User: What surface of the target does this minibinder cover? The target is a glycolipid-binding protein from Actinomycetes, possibly a single domain of it.

Target sequence: MTTRVVAWRRADEDAGHSLARMERRPGGWLFHGTEVLAGPETLLACSFRVEVDDACATRSVEVTAVSAAGERRLVLAAGDDRRWTRDGEPDPALDGCVDVDVAATPLTNTLPIRRLAGLAAGEEVVTPVAWVDVPALGVTRVDQTYRRLGERSWRYSDDAHGAFELTVDDDGLVVDYTGMSTRVAG

Starting binder: MRFTEEEAKEIQKVILAITDALFEKFDSLPEDSPEAQAVKEQIAKHRRYKRRFQRNPTLKHAKKALFG

Predicted starting complex, target first:
Amino acid sequence: MTTRVVAWRRADEDAGHSLARMERRPGGWLFHGTEVLAGPETLLACSFRVEVDDACATRSVEVTAVSAAGERRLVLAAGDDRRWTRDGEPDPALDGCVDVDVAATPLTNTLPIRRLAGLAAGEEVVTPVAWVDVPALGVTRVDQTYRRLGERSWRYSDDAHGAFELTVDDDGLVVDYTGMSTRVAG
Amino acid sequence: MRFTEEEAKEIQKVILAITDALFEKFDSLPEDSPEAQAVKEQIAKHRRYKRRFQRNPTLKHAKKALFG
């Protein structure tokens, strides 16, 4: 398979939808998409583009967010040595991170899941991520634990945000992010 | 009333323990059962209240996240 397009509906907002595209590229993959969230205390749109290598390690990220606070843009890049830049400047606090995790979408969970596809049920790995908050687009390093629960089921967690459970399809794209998002097309 | 950073951290631990308990309950139920679906809805609601407290750690938001 060379191109997938999927859509999710948010379970934790009155109105929220995502559309994302996963595309095979020379030397890796391109993931991009858009999220629109609207609820009593949330009103934002977020667009993102993530390029990864053949092992799903992040090479570049572009995120744009629009909210009541205005428009924000973030550009991240990472080399094979896992040294990161933020908006063109070295950011050593992110060095060593493998994946980006954009908080508004289930799409970026696919990255560690595809890379860790060899884990058996019950096994887990701690992996450092560049965590992007939305809509502020602040970036921090977070050490996340990914545990395989079964053939299609995963749990991930970190100390700041707690645990989350996911089911995925054969490409590692999320089918259900329990309590947040459910696949509705694709 | 707004909690200090230290107070909010302690309250957050309790909120996250509730998250863990909800997932344990969800995992213990038959897949696709009406009982599992009801817990999934509780998880979605709890996630909403958890995020509100994380963004703005007030007494009002703590009460929702803890007692919902």
């Amino acid at each position: 398979m060379t191109t997938r397009v999927v859509a999710w509906r948010r379970a934790d907002e009155d109105a929220g939808h995502s559309l994302a595209r996963m595309e095979r590229r020379p030397g890796g993959w391109l993931f991009h998409g858009t999220e629109v969230l609207a609820g009593p205390e949330t009103l934002l749109a977020c667009s993102f583009r993530v390029e990864v290598d053949d092992a799903c390690a992040t090479r570049s990220v572009e995120v744009t967010a629009v909210s009541a606070a205005g428009e924000r843009r973030l550009v991240l890049a990472a080399g094979d040595d896992r040294r990161w830049t933020r908006d063109g400047e070295p950011d050593p606090a992110l060095d060593g991170c493998v994946d980006v995790d954009v908080a508004a979408t289930p799409l970026t969970n696919t990255l560690p899941i595809r890379r860790l596809a060899g884990l058996a049920a019950g096994e887990e790995v701690v992996t450092p991520v560049a965590w992007v908050d939305v809509p502020a687009l602040g970036v921090t390093r977070v050490d996340q634990t990914y545990r395989r629960l079964g053939e299609r089921s995963w749990r991930y967690s970190d100390d700041a945000h707690g645990a989350f459970e996911l089911t995925v399809d054969d490409d590692g794209l999320v089918v259900d992010y329990t309590g947040m998002s459910t696949r509705v097309a694709g | 009333m707004r909690f200090t950073e230290e107070e909010a951290k302690e309250i957050q631990k309790v909120i996250l323990a509730i998250t863990d308990a909800l997932f344990e309950k969800f995992d213990s139920l038959p897949e696709d059962s009406p009982e599992a679906q009801a817990v999934k809805e509780q998880i979605a609601k709890h996630r909403r209240y958890k995020r509100r407290f994380q963004r703005n750690p007030t007494l009002k938001h703590a009460k929702k996240a803890l007692f919902g």

Model: The 68-residue helical binder covers a patch of strands and loops, where exposed backbone and nonpolar side chains lie among charged ones. Everything said here about structures and binding outcomes is computed, not measured. Each variant is compared with its parent, the best design up to that point.

User: What does I43V+R48P do?

Model: It is predicted to impair binding, so the parent stays. In the binder's second helix, Ile43 rests against target Thr178 and Arg48 against target Asp12. The variant cannot be placed reliably on the target. Proline may disrupt the helix, but its effect cannot be separated from that of the shorter valine.

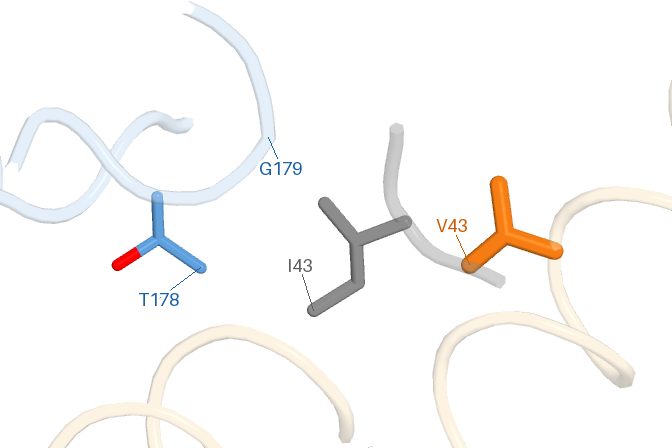
I43V, overlaid on the parent's pose near target Thr178 and Gly179, with the old side chain gray, the new one orange and target residues blue. Here and below, any dashes link polar atoms that lie close in one sampled model; the text follows the consensus of the predictions, so the two can differ.

User: And D27E+R55K?

Model: This pair is predicted to be neutral and is not kept. Binder Asp27 forms a salt bridge with target Arg155 while lying near the like-charged Glu165, and binder Arg55 only grazes target Glu41 and Thr42. Both mutations preserve charge, but the variant's placement is too uncertain to say which contacts survive.

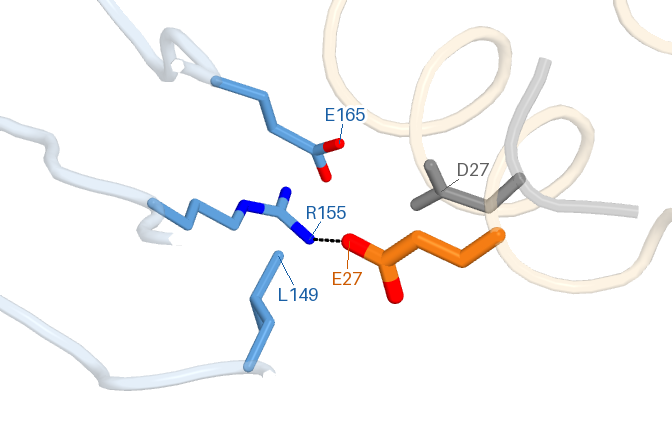
D27E beside target Leu149, Arg155 and Glu165.

User: What happens with R47L?

Model: Computed binding goes up sharply, and this variant becomes the parent. Binder Arg47 lies against target Met180, but its positive charge is close to target Arg10. Leucine instead packs against target Thr178, and the binder shifts: its Gln12 and Lys50 gain hydrogen bonds to the backbone of target Ala160 and Ala163, while its Lys40 loses a salt bridge to target Asp176. Relief of charge repulsion and the new seating probably both contribute.

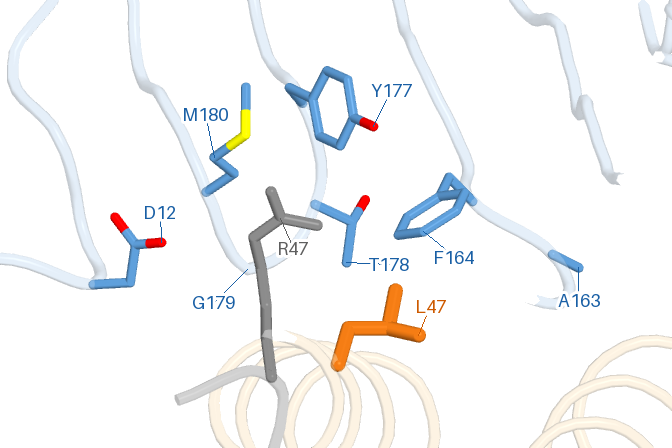
R47L among target Phe164, Thr178, Gly179 and Met180.

User: How does R55D+H61R fare?

Model: It is predicted to be strongly deleterious and is dropped. Binder position 55 hardly reaches target Thr42 with either residue. In the third helix, His61 hydrogen-bonds to target Glu41, whereas arginine finds no lasting partner. Binder Arg51 also loses its salt bridge to target Asp12. New contacts elsewhere apparently fail to compensate, and either mutation could be responsible.

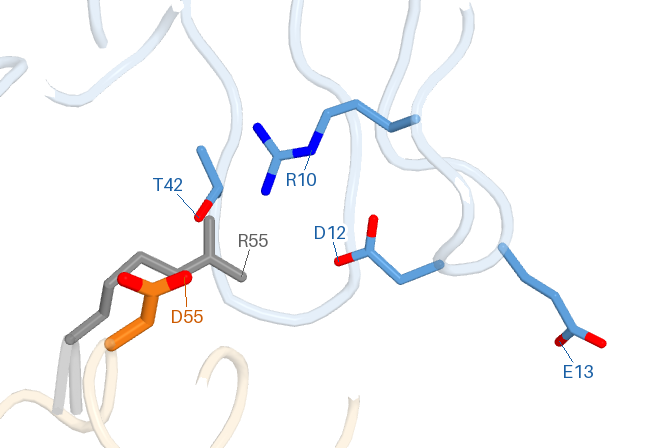
R55D near target Arg10, Asp12, Glu13 and Thr42.

User: What about L16N+F26Q?

Model: The pair is predicted to improve binding greatly, and both mutations are carried forward. In the binder's first helix, Asn16 keeps leucine's contact with target Gly162 and adds a hydrogen bond to the backbone of target Ala160. Binder Gln26 hydrogen-bonds to target Glu165, which phenylalanine only brushes. Amides seem to suit these polar partners, though neither mutation can be credited alone.

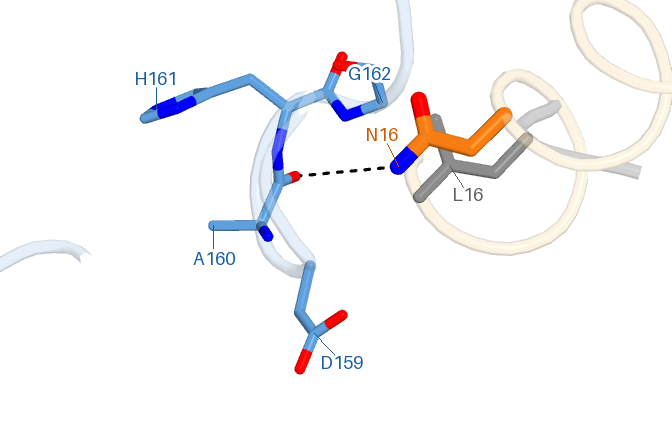
L16N beside the target loop from Asp159 to Gly162.

User: What is the effect of F23Y?

Model: Computed binding goes down steeply, so phenylalanine stays. Binder Phe23, in the first helix, nestles against target Arg155, Ala163, Phe164 and Glu165. Tyrosine adds a hydrogen bond to the backbone of Glu165 but gives up the Phe164 contact, and binder Lys50 loses its bond to target Ala163. Accommodating the hydroxyl may disturb a close fit.

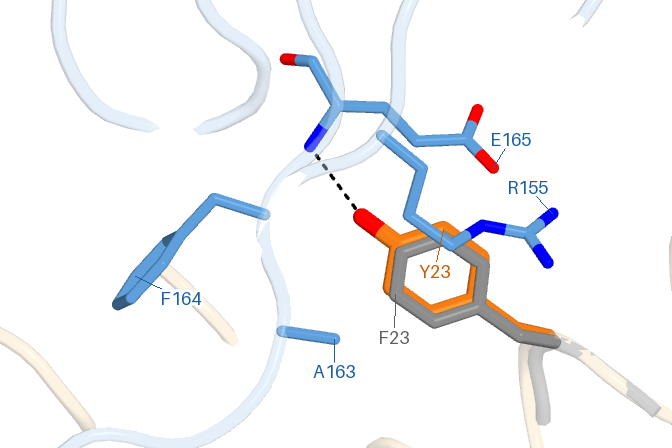
F23Y against target Arg155, Ala163, Phe164 and Glu165.

User: And Q26M+Q54K?

Model: This variant is predicted to impair binding severely and is set aside. Binder Met26 cannot reproduce glutamine's hydrogen bond to target Glu165. In the second helix, Gln54 lies against target His161 and bonds to its backbone, while lysine scarcely reaches it. Both positions lose a polar contact, so the share of each is unclear.

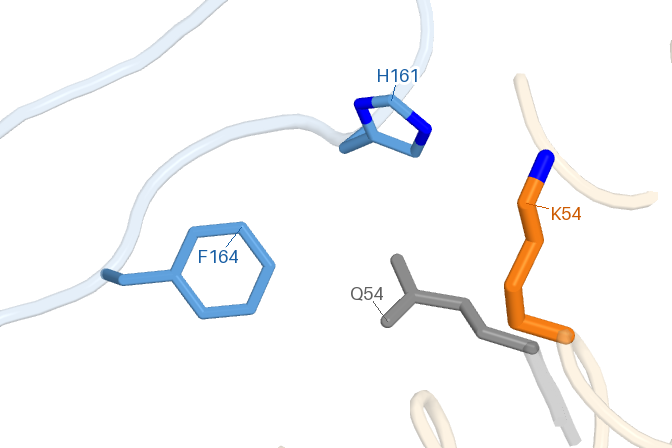
Q54K near target His161 and Phe164.

User: What does L47G do?

Model: It is predicted to be deleterious, and leucine is retained. Binder Leu47 touches target Phe164 and Thr178, whereas glycine makes only a glancing contact with target Gly179. Simply lacking a charge here therefore seems insufficient: leucine also supplies nonpolar bulk and favors a helix more than glycine does.

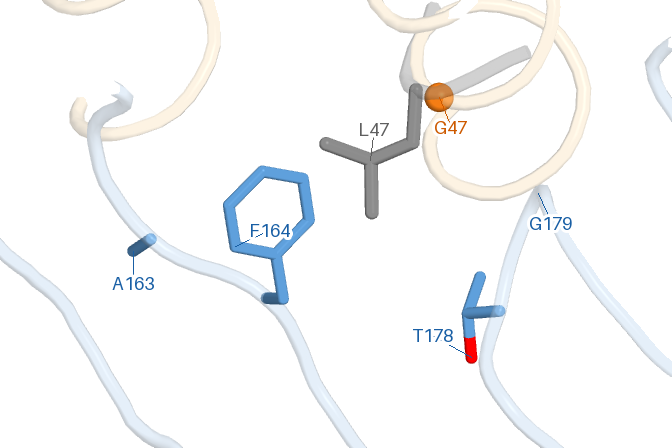
L47G near target Phe164, Thr178 and Gly179.

User: How about F23Y+K50V?

Model: Computed binding goes down, and neither mutation is kept. Binder Tyr23 again trades contact with target Phe164 for a backbone hydrogen bond. Binder Lys50 lies along Phe164 and bonds to the backbone of target His161 and Ala163, while the short valine makes no persistent contact. The contacts do not explain why the loss is milder than with F23Y alone.

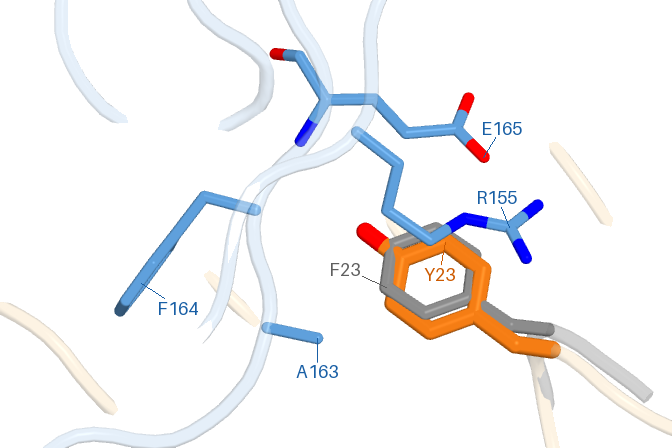
F23Y with target Arg155 and Ala163 through Glu165.

User: What happens with D27Y?

Model: It is predicted to be highly deleterious, leaving the parent in place. Binder Asp27 loses its salt bridge to target Arg155. The tyrosine hydrogen-bonds to target Glu165, but binder Gln26 stops doing so. In effect, the variant seems to sacrifice a charge pair merely to exchange one hydrogen bond for another.

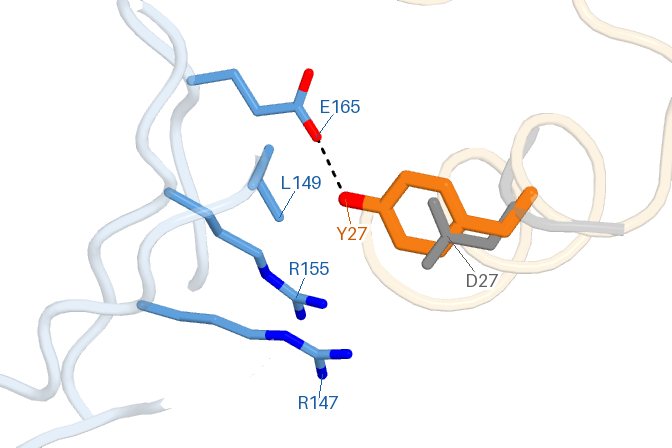
D27Y near target Arg147, Leu149, Arg155 and Glu165.

User: And Q12K+L47K?

Model: Computed binding goes down a long way, and the pair is discarded. Binder Gln12 only skims target Ala160 and His161, while binder Leu47 sits against target Phe164 and Thr178. No dependable pose emerges for the variant. Restoring a positive charge at position 47 is a plausible cause, given the R47L result, although Q12K may contribute.

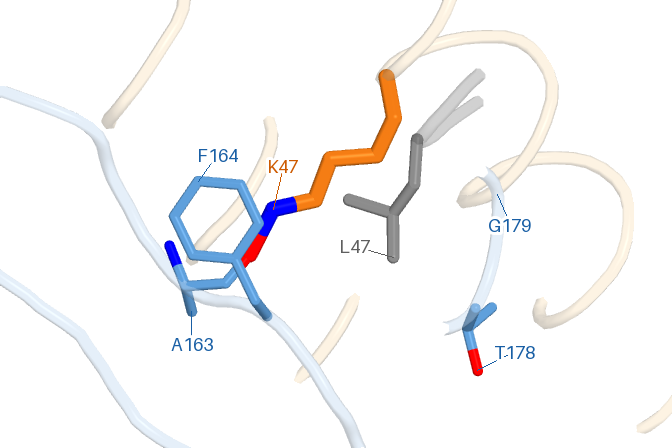
L47K near target Ala163, Phe164, Thr178 and Gly179.

User: What does Q54Y do?

Model: It is predicted to be neutral, and the parent keeps glutamine. Binder Tyr54 still rests on target His161 but lacks the backbone hydrogen bond, and binder Arg51 and Arg55 shed some contacts. That bond appears dispensable when an aromatic ring maintains the packing.

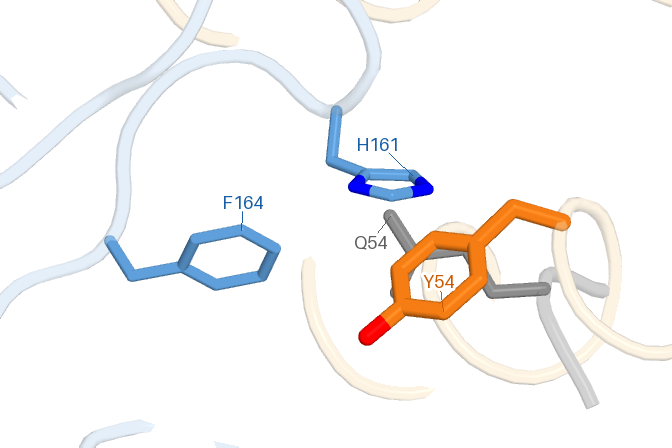
Q54Y beside target His161 and Phe164.

User: How does Q26N fare?

Model: The mutation is predicted to impair binding and is not adopted. Binder Gln26 hydrogen-bonds to target Glu165, but asparagine has no stable contact with the target. It carries the same amide on a chain one carbon shorter, so reach is the likely problem.

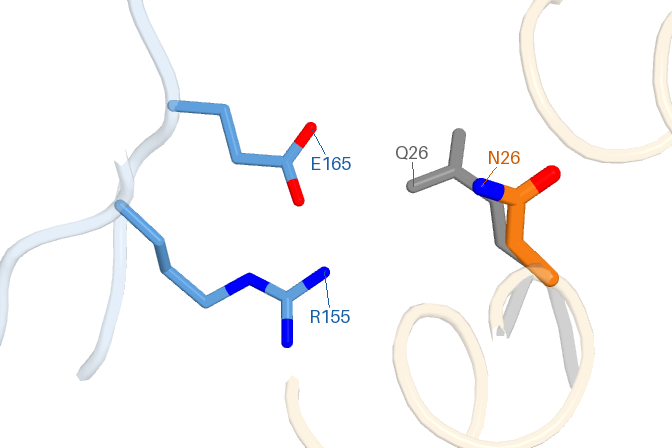
Q26N near target Arg155 and Glu165.

User: What about Q26L+R51F?

Model: Computed binding is essentially unchanged, so the parent stands. Binder Leu26 forfeits the bond to target Glu165. Binder Arg51 forms a salt bridge with target Asp12 and touches target Phe164 and Met180, but sits near the target's positive Arg10. Phenylalanine gives up the polar bonds, avoids that repulsion and extends the packing to target Tyr177 and Gly179. A gain at 51 might offset a loss at 26, but neither is isolated.

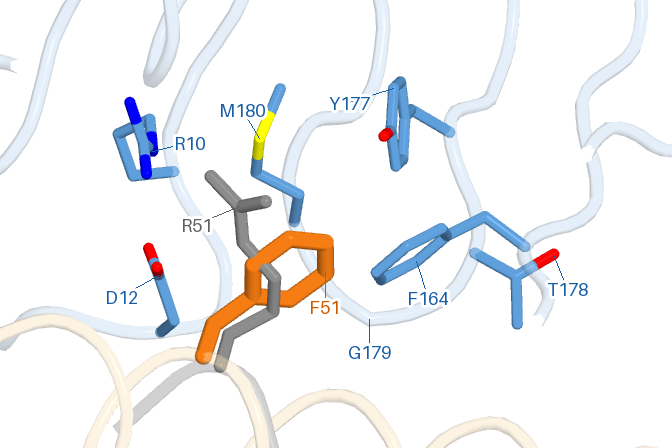
R51F among target Arg10, Asp12, Phe164, Tyr177 and Met180.

User: And R48H?

Model: It is predicted to be deleterious, so arginine remains. Binder Arg48 spans target Ala11, Asp12 and Gly179, whereas histidine contacts only Gly179, adding a bond to its backbone. Binder Arg51 also loses its salt bridge to Asp12. A looser hold on that acidic target loop may account for the decline.

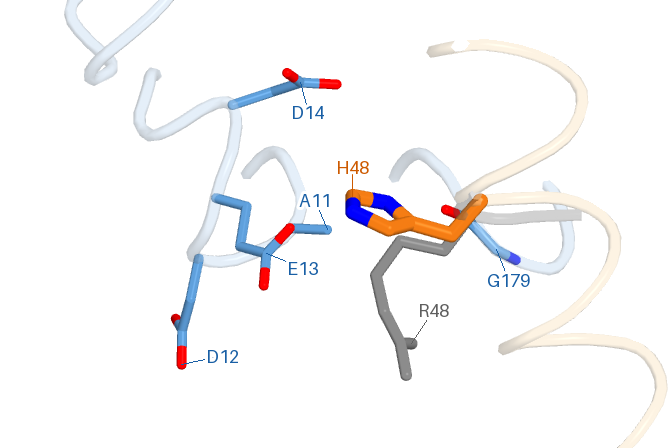
R48H near target Ala11, Asp12 and Gly179.

User: What is the effect of R51K?

Model: This one is predicted to be neutral and is not carried forward. Like arginine, binder Lys51 packs against target Phe164 and Met180. It exchanges the bonds to target Asp12 and Ala103 for one to target Tyr177, and no longer sits close to target Arg10. These changes seem to balance.

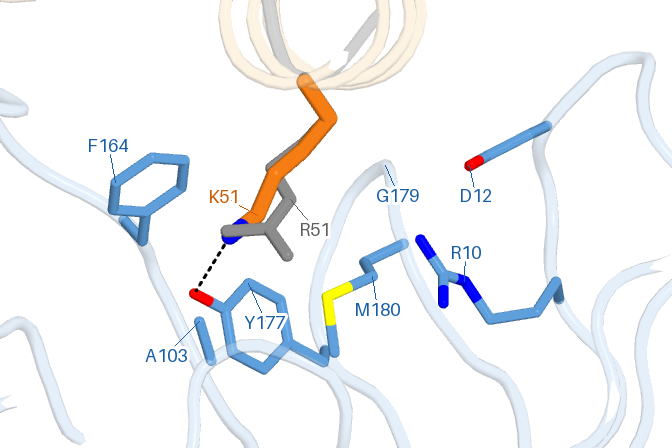
R51K among target Asp12, Ala103, Phe164, Tyr177 and Met180.

User: How about H61Y?

Model: It is predicted to be beneficial and gives the new parent. Binder His61 hydrogen-bonds to target Glu41, while tyrosine packs against that residue instead. Elsewhere, binder Arg52 gains a salt bridge to target Asp14 and binder Arg55 reaches target Leu37, although binder Arg48 leaves target Asp12. The benefit may come from the larger ring, these adjustments, or both.

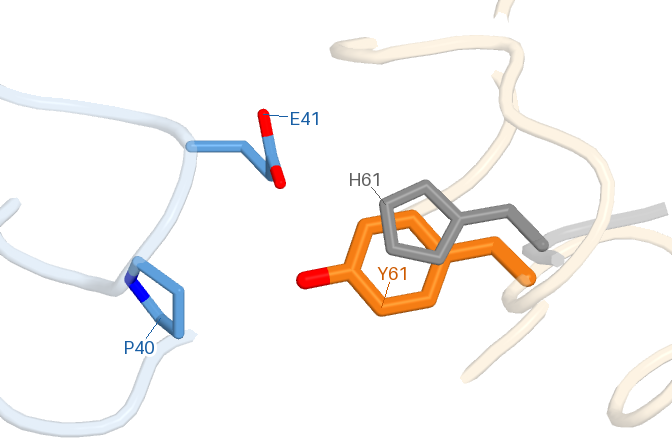
H61Y beside target Pro40 and Glu41.

User: What does F23D do?

Model: Computed binding goes down drastically, and the mutation is rejected. The binder loses the ring that lies against target Arg155, Ala163, Phe164 and Glu165, and its position on the target becomes uncertain. Aspartate is probably too small to cover this patch and may be repelled by Glu165.

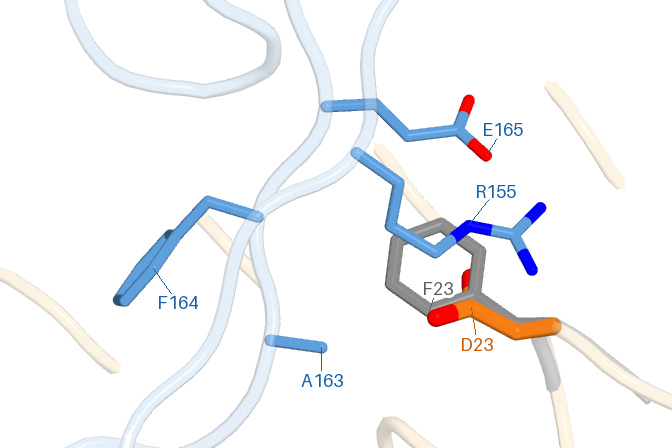
F23D, overlaid on the parent's pose near target Arg155, Ala163, Phe164 and Glu165.

User: Which design is best overall?

Model: The one carrying L16N+F26Q+R47L+H61Y. Its predicted binding is far better than that of the starting design, and its interface is modelled with confidence.

Final binder: MRFTEEEAKEIQKVINAITDALFEKQDSLPEDSPEAQAVKEQIAKHLRYKRRFQRNPTLKYAKKALFG

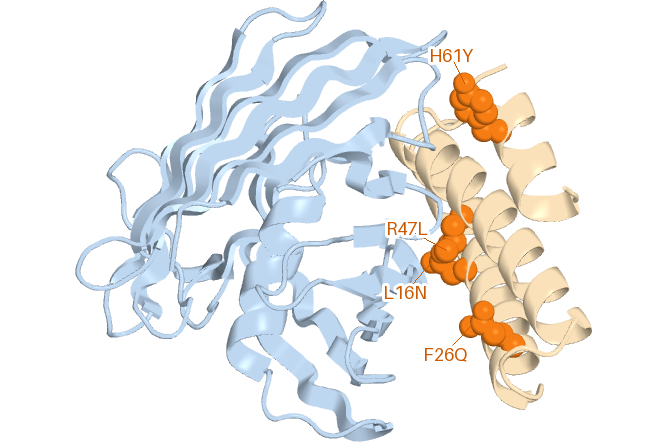
The whole final complex, with the target pale blue, the binder pale orange and the side chains of L16N+F26Q+R47L+H61Y as orange spheres.

User: What does this target want from a binder?

Model: The predictions favor a nonpolar center against target Phe164, made of phenylalanine at binder position 23 and leucine at 47. Around it, they favor polar side chains long enough to meet their partners: binder Asp27 for target Arg155 and, introduced together, binder Asn16 and Gln26 for the target's Ala160 backbone and Glu165.

Along the binder's second helix, Lys50 bonds to exposed target backbone, while Arg48, Arg52 and Arg55 meet the target's acidic loop from Ala11 to Asp14. Tyrosine is preferred to histidine at binder position 61, beside target Glu41. Binder positions 51 and 54 look more tolerant, accepting lysine and tyrosine respectively with their central packing preserved.

In the binder, the predictions disfavor tyrosine or aspartate at 23, positive charge or glycine at 47, a shorter amide at 26, tyrosine at 27 and histidine at 48. They also caution against chasing a new hydrogen bond at the expense of existing packing or a salt bridge.